Point mutations in a minibinder against a Desulfosarcina fibronectin type-III domain-containing protein

Target sequence, possibly a single domain of the protein: MPPKAAPLPAVALTYRLDGASVQLQWEMASDLSNKQARQATFTIYRSRRDLSEGACDDCPLVFEKVTTQPFVQTGGNRFSSVETLDSGYGYAFKVRLEIRGQAGADSNTVRFEYPFVGQSSDKETP

Starting minibinder sequence, 63 residues: NDNEDDYEVFEFEIVIDGKSYPRAGRLAKSIVAEMSPEELAEFRADMRAFARQQTEKLARAAQ

Co-folded model of the target and the binder:
Amino acid sequence: MPPKAAPLPAVALTYRLDGASVQLQWEMASDLSNKQARQATFTIYRSRRDLSEGACDDCPLVFEKVTTQPFVQTGGNRFSSVETLDSGYGYAFKVRLEIRGQAGADSNTVRFEYPFVGQSSDKETP
Amino acid sequence: NDNEDDYEVFEFEIVIDGKSYPRAGRLAKSIVAEMSPEELAEFRADMRAFARQQTEKLARAAQ
């Protein structure tokens, strides 16, 4: 067997909107070794753009870390998280598997718009 | 396999819009068995911190 290195598995990300939240779900294509799993975390990255600024198809996505999640499974190699959304933004998310804090495989990027004029708290004007 | 007896279960809740969504974080028993006591304590602390952060994030967004 030529290489001994265990490459990090690919990560596939999907999403579902649920009210003012997005449920992110992802799956690793193969198992980590037990040693890798003990040292693994997921980092969820978000990019957002104010929709009122108009379309900018050529603008690069600027990602920020929004969640660091321990390596916990929902079943097999599947994982999930919930992220909150603010109205009026276009969103992109990706998930990165990290081993011992070293950057690992990025998932695909999911993108969607959340334009809904949301739950204003100014309904109390008596 | 998907045999649930092969997993150690770590329960927590995430609250979204006043609704409680129970979550169970799972980790294979073979992995847990290889953890030192310090590693396991750190993992449990990380789980509690994660659950707290998710709950606080969602509570803040609900305001």
């Amino acid at each position: 067997m030529p290489p001994k290195a265990a490459p990090l598995p690919a990560v596939a990300l999907t999403y579902r909107l649920d009210g003012a939240s997005v449920q992110l779900q992802w799956e690793m294509a193969s198992d980590l070794s037990n040693k890798q799993a003990r040292q693994a975390t997921f980092t969820i990255y978000r990019s957002r753009r104010d929709l009122s600024e108009g379309a900018c198809d050529d603008c690069p996505l600027v990602f920020e870390k929004v969640t660091t999640q321990p390596f916990v499974q929902t079943g097999g190699n599947r994982f999930s998280s919930v992220e909150t959304l603010d109205s009026g933004y276009g969103y992109a998310f990706k998930v990165r598997l990290e081993i011992r804090g070293q950057a690992g495989a990025d998932s695909n990027t999911v993108r969607f718009e959340y334009p809904f004029v949301g739950q204003s708290s100014d309904k109390e004007t008596p | 396999n998907d045999n649930e007896d092969d997993y150690e279960v770590f329960e927590f809740e995430i609250v979204i819009d006043g609704k409680s969504y129970p979550r169970a974080g799972r980790l294979a028993k073979s992995i847990v068995a290889e953890m030192s006591p310090e590693e396991l304590a750190e993992f449990r602390a990380d789980m509690r911190a994660f659950a707290r952060q998710q709950t606080e994030k969602l509570a803040r967004a609900a305001q």

The site on this fibronectin type-III domain-containing protein comprised a short helix bearing Asn34 and Arg38, a loop from Pro70 to Gly76, and strands including Val66 to Gln69 and Ser81 to Thr84. The starting binder met it with its second strand and both helices. All structures and effects on binding described here were computed rather than measured. Each step made one mutation in the working design, meaning the best binder up to that point.

Step 1 changed alanine 61 to proline, near the end of the binder's second helix, where the alanine lay against target Thr84. The mutation was predicted to be harmless, but brought no gain and was not kept. Proline made no lasting target contact, while binder Lys57 gained a hydrogen bond to the backbone of target Val66. The small contact between alanine and Thr84 appeared dispensable.

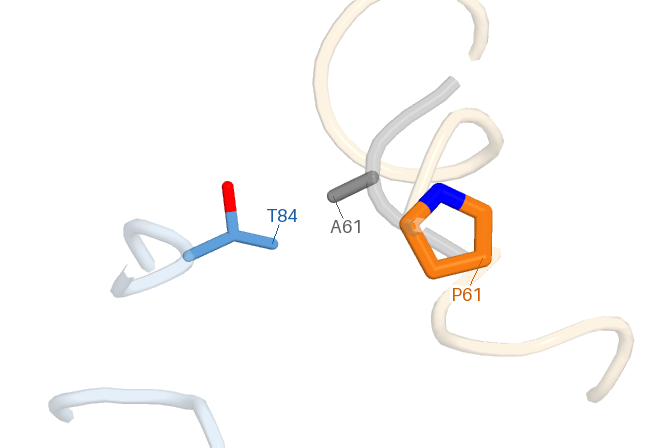
Alanine 61 to proline beside target Thr84, with the old side chain in gray, the new one in orange and target residues in blue. Each close-up shows one of several predicted models, with close polar atoms joined by dashes; the discussion ignores those that don't recur across predictions.

Step 2 changed arginine 26 to asparagine in the second strand. The arginine rested against target Gln73, and their backbones shared a hydrogen bond. Predicted binding was about the same, and arginine stayed. The backbone bond survived, as a main-chain interaction can with different side chains. New contacts from binder Tyr7 to target Gln73 and binder Gln53 to the target Thr68 backbone may have offset the lost packing.

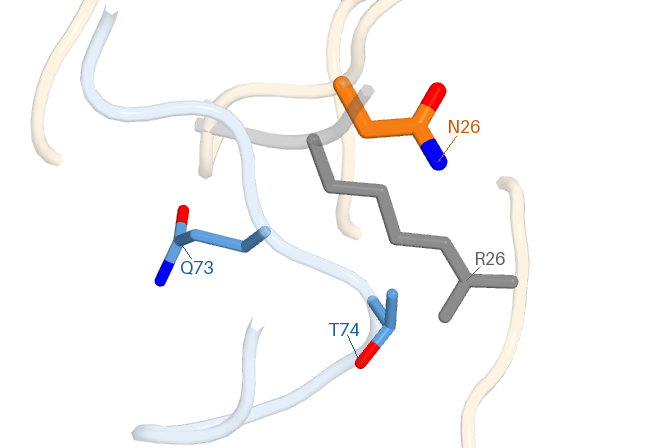
Arginine 26 to asparagine, with target Gln73 and Thr74.

In step 3, serine 30, a first-helix residue hydrogen-bonded to target Asn34, was changed to glutamate. The result was a better predicted binder and became the working design. Glu30 only grazed Asn34, so direct contacts did not explain the gain. Glutamate generally suits a helix better than serine, which may have contributed.

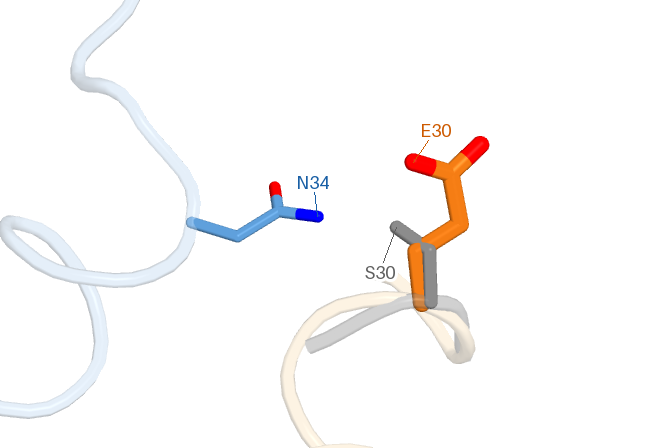
Serine 30 to glutamate, next to target Asn34.

Step 4 changed leucine 58 to asparagine in the second helix, where the leucine then lay against target Thr84. This was predicted to be very harmful, and leucine was retained. The variant could not be placed reliably on the target. A short polar amide was probably a poor substitute for a side chain that both supplies nonpolar surface and favors a helix.

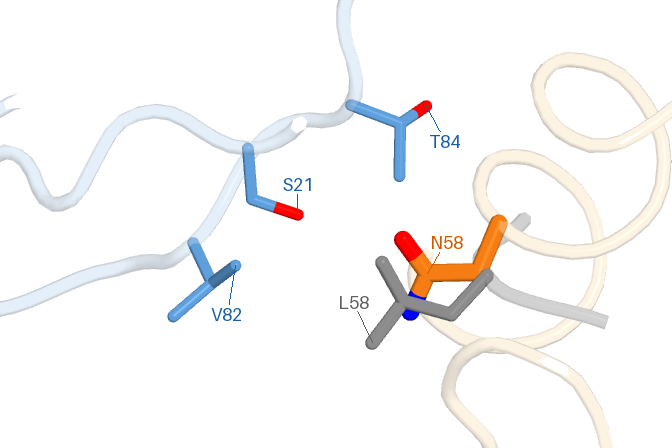
Leucine 58 to asparagine, with target Ser21, Val82 and Thr84.

Step 5 changed binder glutamate 34 to alanine. From the first helix, the glutamate touched target Asn34 and Arg38, forming a hydrogen bond with the former and a salt bridge with the latter. The variant was a poorer predicted binder and was dropped. Its position on the target was uncertain, but a methyl group can make neither polar interaction, a likely source of the loss.

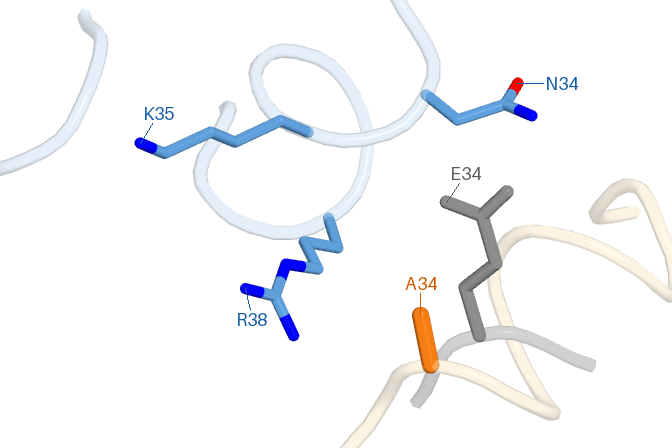
Binder glutamate 34 to alanine, with target Asn34, Lys35 and Arg38.

Step 6 changed arginine 26 to glutamine, at the strand position whose backbone paired with that of target Gln73. The mutation was predicted to be very harmful and was discarded. No dependable bound arrangement emerged. Because the similar asparagine had been tolerated, albeit before Glu30 was introduced, loss of charge alone was an unconvincing reason, and the result remained unexplained.

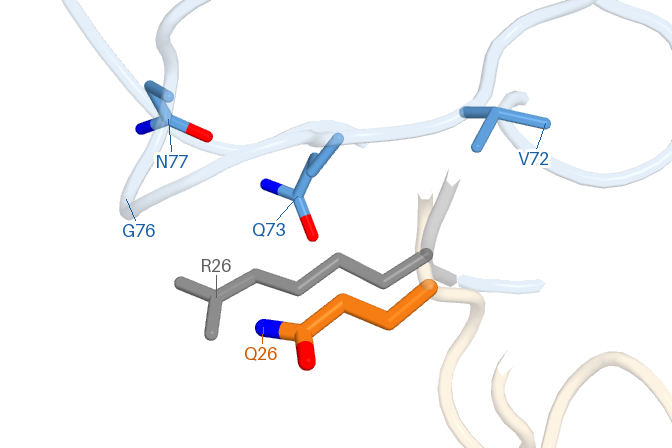
Arginine 26 to glutamine, with target Val72, Gln73, Gly76 and Asn77.

In step 7, binder glutamate 34, the polar partner of target Asn34 and Arg38, was changed to valine. This gave a poorer predicted binder, so glutamate remained. Valine still touched both residues and hydrogen-bonded to Arg38 through its backbone, but the salt bridge and the bond to Asn34 were gone, and binder Leu27 left target Phe71. Together with the alanine result, this suggested that the carboxylate mattered more than simply filling the space.

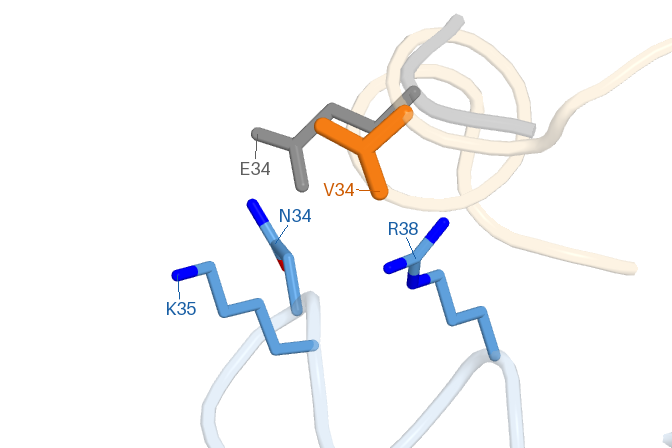
Binder glutamate 34 to valine, with target Asn34, Lys35 and Arg38.

Step 8 changed glycine 25 to tyrosine in the second strand, where glycine made only glancing contact with target Val72 and Gln73. The mutation was predicted to be helpful and joined Glu30 in the working design. Tyr25 settled against Val72. Its ring plausibly covered nonpolar surface that glycine could not reach, and tyrosine is also better suited to a strand.

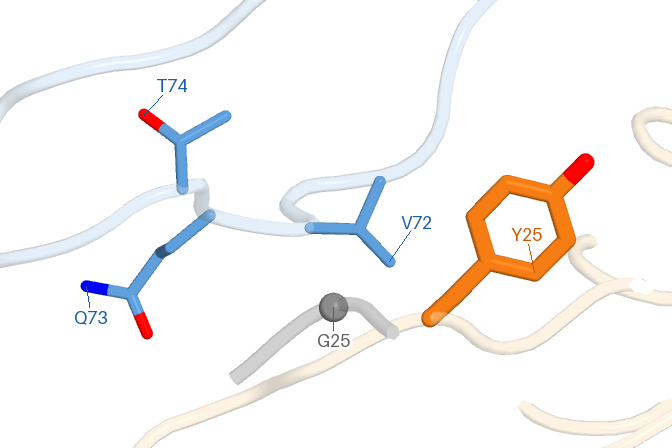
Glycine 25 to tyrosine, with target Val72, Gln73 and Thr74.

Step 9 changed glutamate 30, which just brushed target Asn34, to phenylalanine. The variant was a far poorer predicted binder and was set aside. It yielded no trustworthy model of the complex. With serine and glutamate both faring better, this position seemed to prefer a polar side chain to a bulky hydrophobic ring.

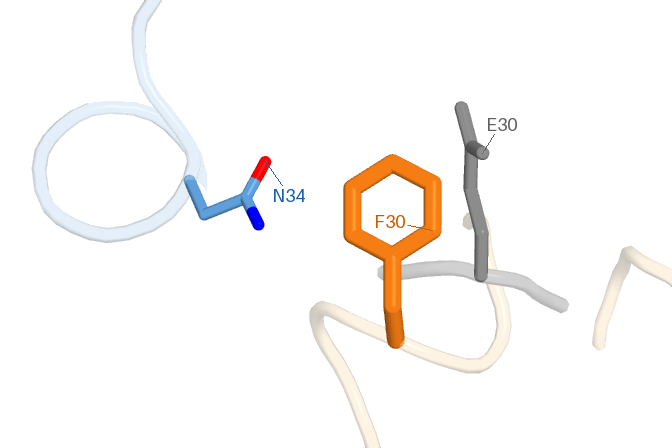
Glutamate 30 to phenylalanine, next to target Asn34.

Step 10 changed tyrosine 7 to leucine in the first strand. The tyrosine formed a hydrogen bond to the backbone of target Gly76. The mutation was predicted to be harmful and was not kept. Leucine, shorter and lacking a hydroxyl, lost that bond and scarcely reached target Gln73. Packing of binder Leu27 against target Phe71 and binder Glu34 against target Arg38 also disappeared, suggesting that the tyrosine helped seat the binder more widely.

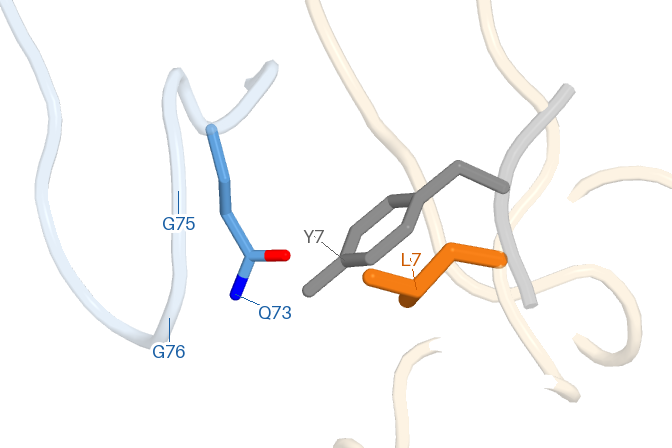
Tyrosine 7 to leucine, with target Gln73, Gly75 and Gly76.

In step 11, lysine 57 was changed to tyrosine. From the second helix, the lysine made a hydrogen bond to target Thr67 and a salt bridge to target Glu83. A far poorer predicted binder resulted, and lysine stayed. The binding geometry was too uncertain to assign contacts. A rigid, neutral ring presumably could not replace a flexible, positively charged chain beside Glu83.

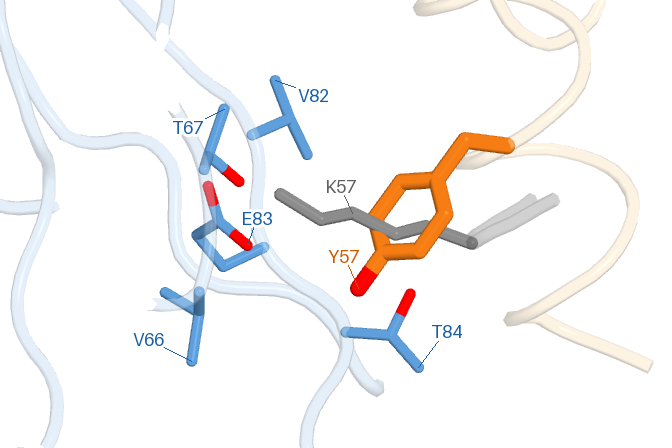
Lysine 57 to tyrosine, with target Val66, Thr67, Val82, Glu83 and Thr84.

Step 12 changed alanine 28 to lysine in the second strand, where the alanine backbone hydrogen-bonded to target Gln73. This was predicted to be helpful, and Lys28 entered the working design. The backbone bond persisted, with no new contact from the lysine itself. Elsewhere, binder Tyr7, Phe43 and Gln54 gained packing against target Gln73, Phe71 and Val82, respectively, while binder Glu34 lost its packing against target Arg38. The benefit may have come from a subtle reseating of the interface.

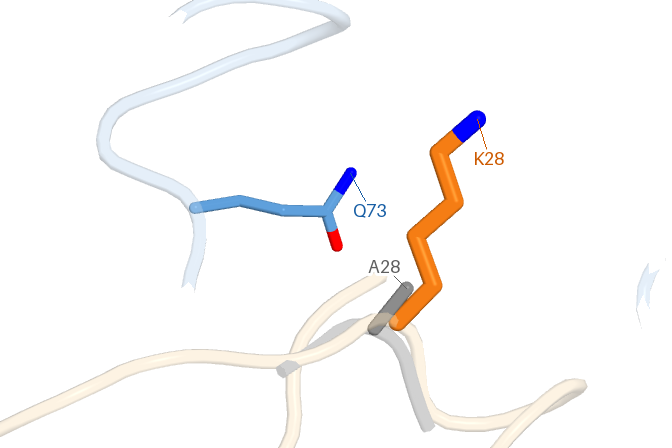
Alanine 28 to lysine, next to target Gln73.

Step 13 changed valine 15, a first-strand residue with no persistent target contact, to glutamate. The mutation was predicted to be harmless but offered no advantage, so the working design stood. Glutamate did not engage the target either, consistent with a position outside the interface that could accept a charge.

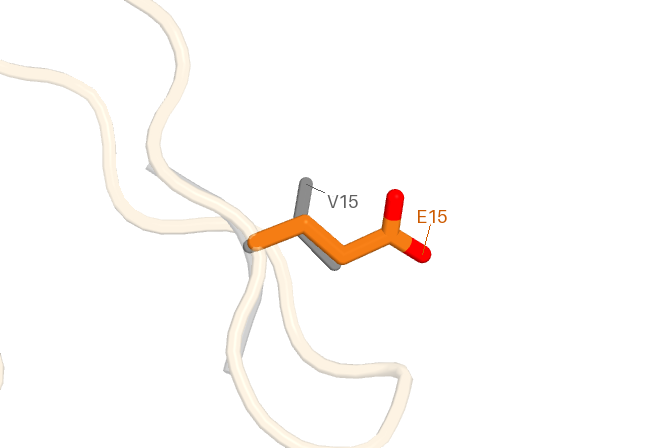
Valine 15 to glutamate, with no target residue near enough to show.

Step 14 changed serine 20 to arginine in the binder's second strand, at a position with no regular target partner. The variant was a poorer predicted binder and was dropped. Arginine found no partner either. Binder Tyr7 lost its contacts with target Gln73 and Gly76, and binder Lys28 its bond to Gln73, although binder Tyr25 and Phe43 gained contacts with target Thr74 and Val72, respectively. The harm was probably indirect, through an altered fit along the target loop.

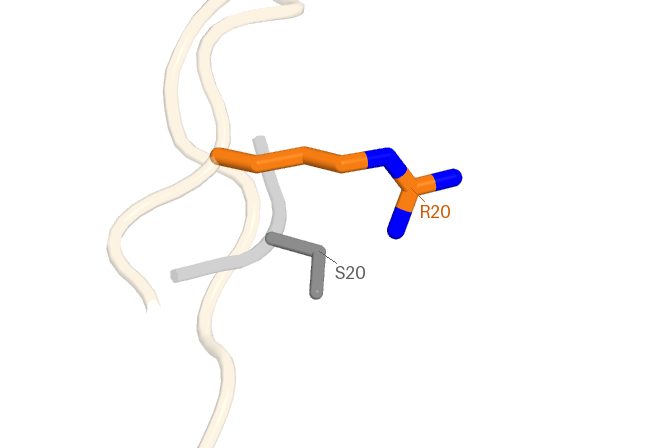
Serine 20 to arginine, with the old binder overlaid on the new pose and no target residue near enough to show.

In step 15, alanine 59, in the second helix and without a stable target contact, was changed to leucine. This produced a better predicted binder, which became the working design. Leu59 also stayed clear of the target. However, binder Asp2 gained a salt bridge to target Arg78, binder Ala61 met target Ser21, and binder Lys57 exchanged packing against target Thr84 for a backbone hydrogen bond, while binder Arg60 lost its bond to Thr84. Leucine may have adjusted how the helix end sat within the binder.

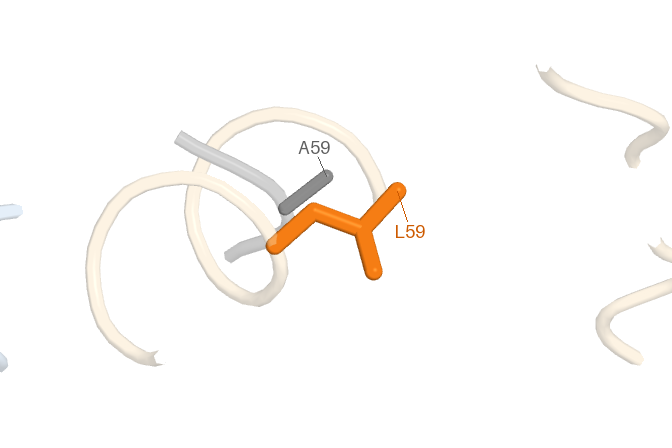
Alanine 59 to leucine, with no target residue close enough to draw.

Step 16 changed isoleucine 31 to histidine in the first helix, where isoleucine nestled against target Asn34, Ala37 and Arg38. The mutation was predicted to be harmful and was not adopted. Histidine touched Asn34 and Ala37 and hydrogen-bonded to Asn34, but no longer met Arg38. Binder Lys28 traded its bond to target Gln73 for a salt bridge to target Asp31, and binder Asp2 and Phe43 lost target Arg78 and Phe71, respectively. A branched aliphatic group apparently fitted this helix face better than a polar ring.

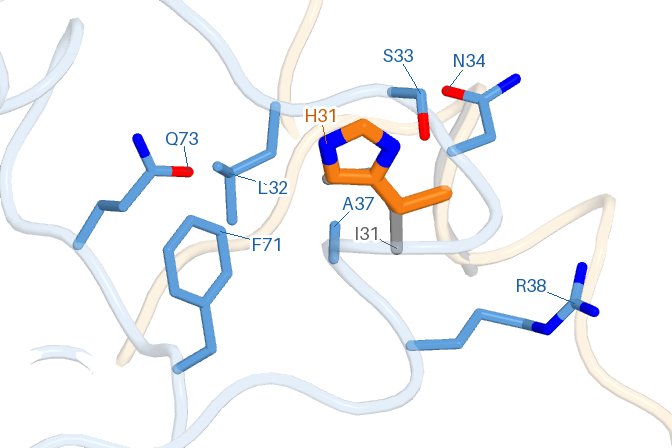
Isoleucine 31 to histidine, with target residues including Asn34, Ala37, Arg38 and Phe71.

Step 17 changed alanine 61, by then lying against target Ala20 and Ser21, to tyrosine. The variant was a far poorer predicted binder and was discarded. Tyrosine touched target Ala20 and Thr84 and hydrogen-bonded to target Asp86 and the Leu85 backbone. However, binder Asp2 lost target Gly76 and Arg78, and binder Lys57 lost its backbone bond to Thr84. Since compact proline had been tolerated, the ring's bulk may have shifted the binder at a cost that its new contacts could not repay.

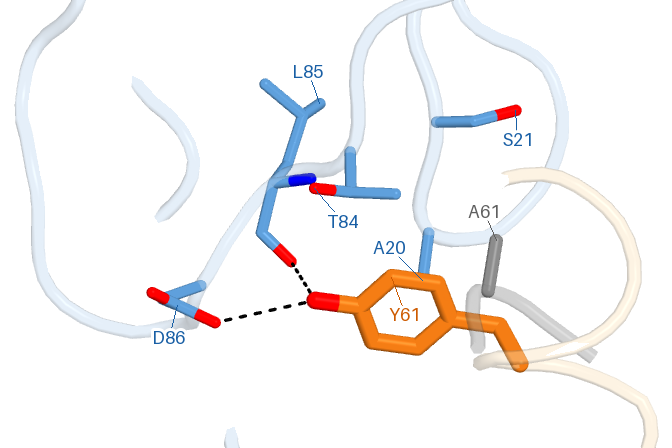
Alanine 61 to tyrosine, with target Ala20, Ser21, Thr84, Leu85 and Asp86.

Step 18 changed lysine 57 to arginine. The lysine formed a salt bridge with target Glu83 and hydrogen bonds to target Thr67 and, through its backbone, Thr84. The mutation was predicted to be harmful, and lysine was retained. Arginine kept Thr67 and Glu83 and added bonds to the target Val66 and Val82 backbones, but lost the Thr84 bond. Binder Asp2 also lost target Gly76 and Arg78, and binder Lys28 switched from target Gln73 to Asp31. Positive charge alone seemed insufficient; as with tyrosine, a larger group may have disturbed the fit.

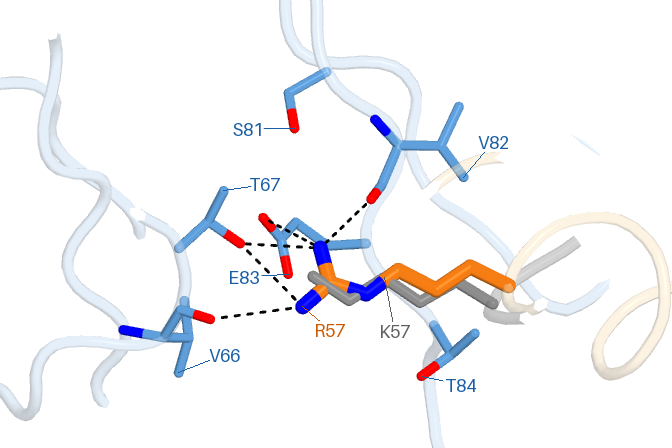
Lysine 57 to arginine, with target Val66, Thr67 and Ser81 to Thr84.

The best design overall was that of step 15, a far better predicted binder than the start, with a confidently modelled interface. It combined serine 30 to glutamate, glycine 25 to tyrosine, alanine 28 to lysine and alanine 59 to leucine.

Final sequence: NDNEDDYEVFEFEIVIDGKSYPRAYRLKKEIVAEMSPEELAEFRADMRAFARQQTEKLLRAAQ

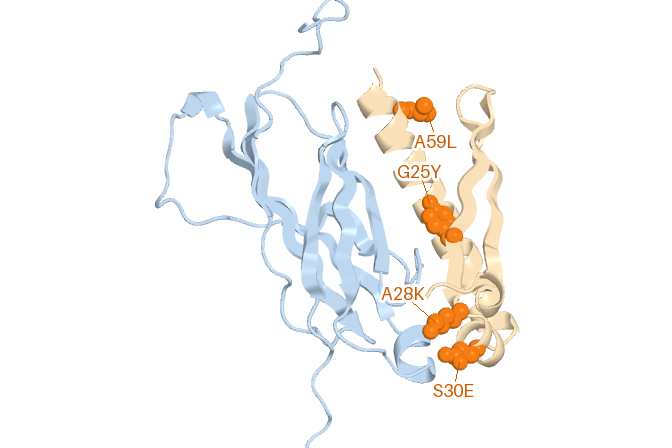
The final complex, with the target in pale blue, the binder in pale orange and side chains that differ from the start as orange spheres.

Along the target loop, the predictions favored a binder strand whose backbone bonded to Gln73 at positions 26 and 28, an aromatic ring at 25 over Val72, and a tyrosine at 7 reaching the Gly76 backbone. Binder Leu27, Phe43, Met47 and Phe50 covered target Pro70 to Val72, binder Gln54 bonded to target Ser81 and Val82, and binder Asp2 paired with target Arg78, although none of these was varied. Against the target helix, the preferred binder residues were aliphatic Ile31, polar Glu30 and acidic Glu34, which shared target Arg38 with binder Glu39. Against the target strands, they were lysine at 57 for Thr67 and Glu83, nonpolar leucine at 58 and a compact residue at 61. Binder Lys28 and Leu59 were also favored, apparently indirectly.

The predictions disfavored aromatic rings at binder positions 30, 57 and 61, arginine at 20 or 57, glutamine at 26, polar replacements for Ile31 or Leu58, and removal of the polar groups of Tyr7 or Glu34. Extra hydrogen bonds at positions 31, 57 and 61 did not improve predicted binding when contacts elsewhere were lost.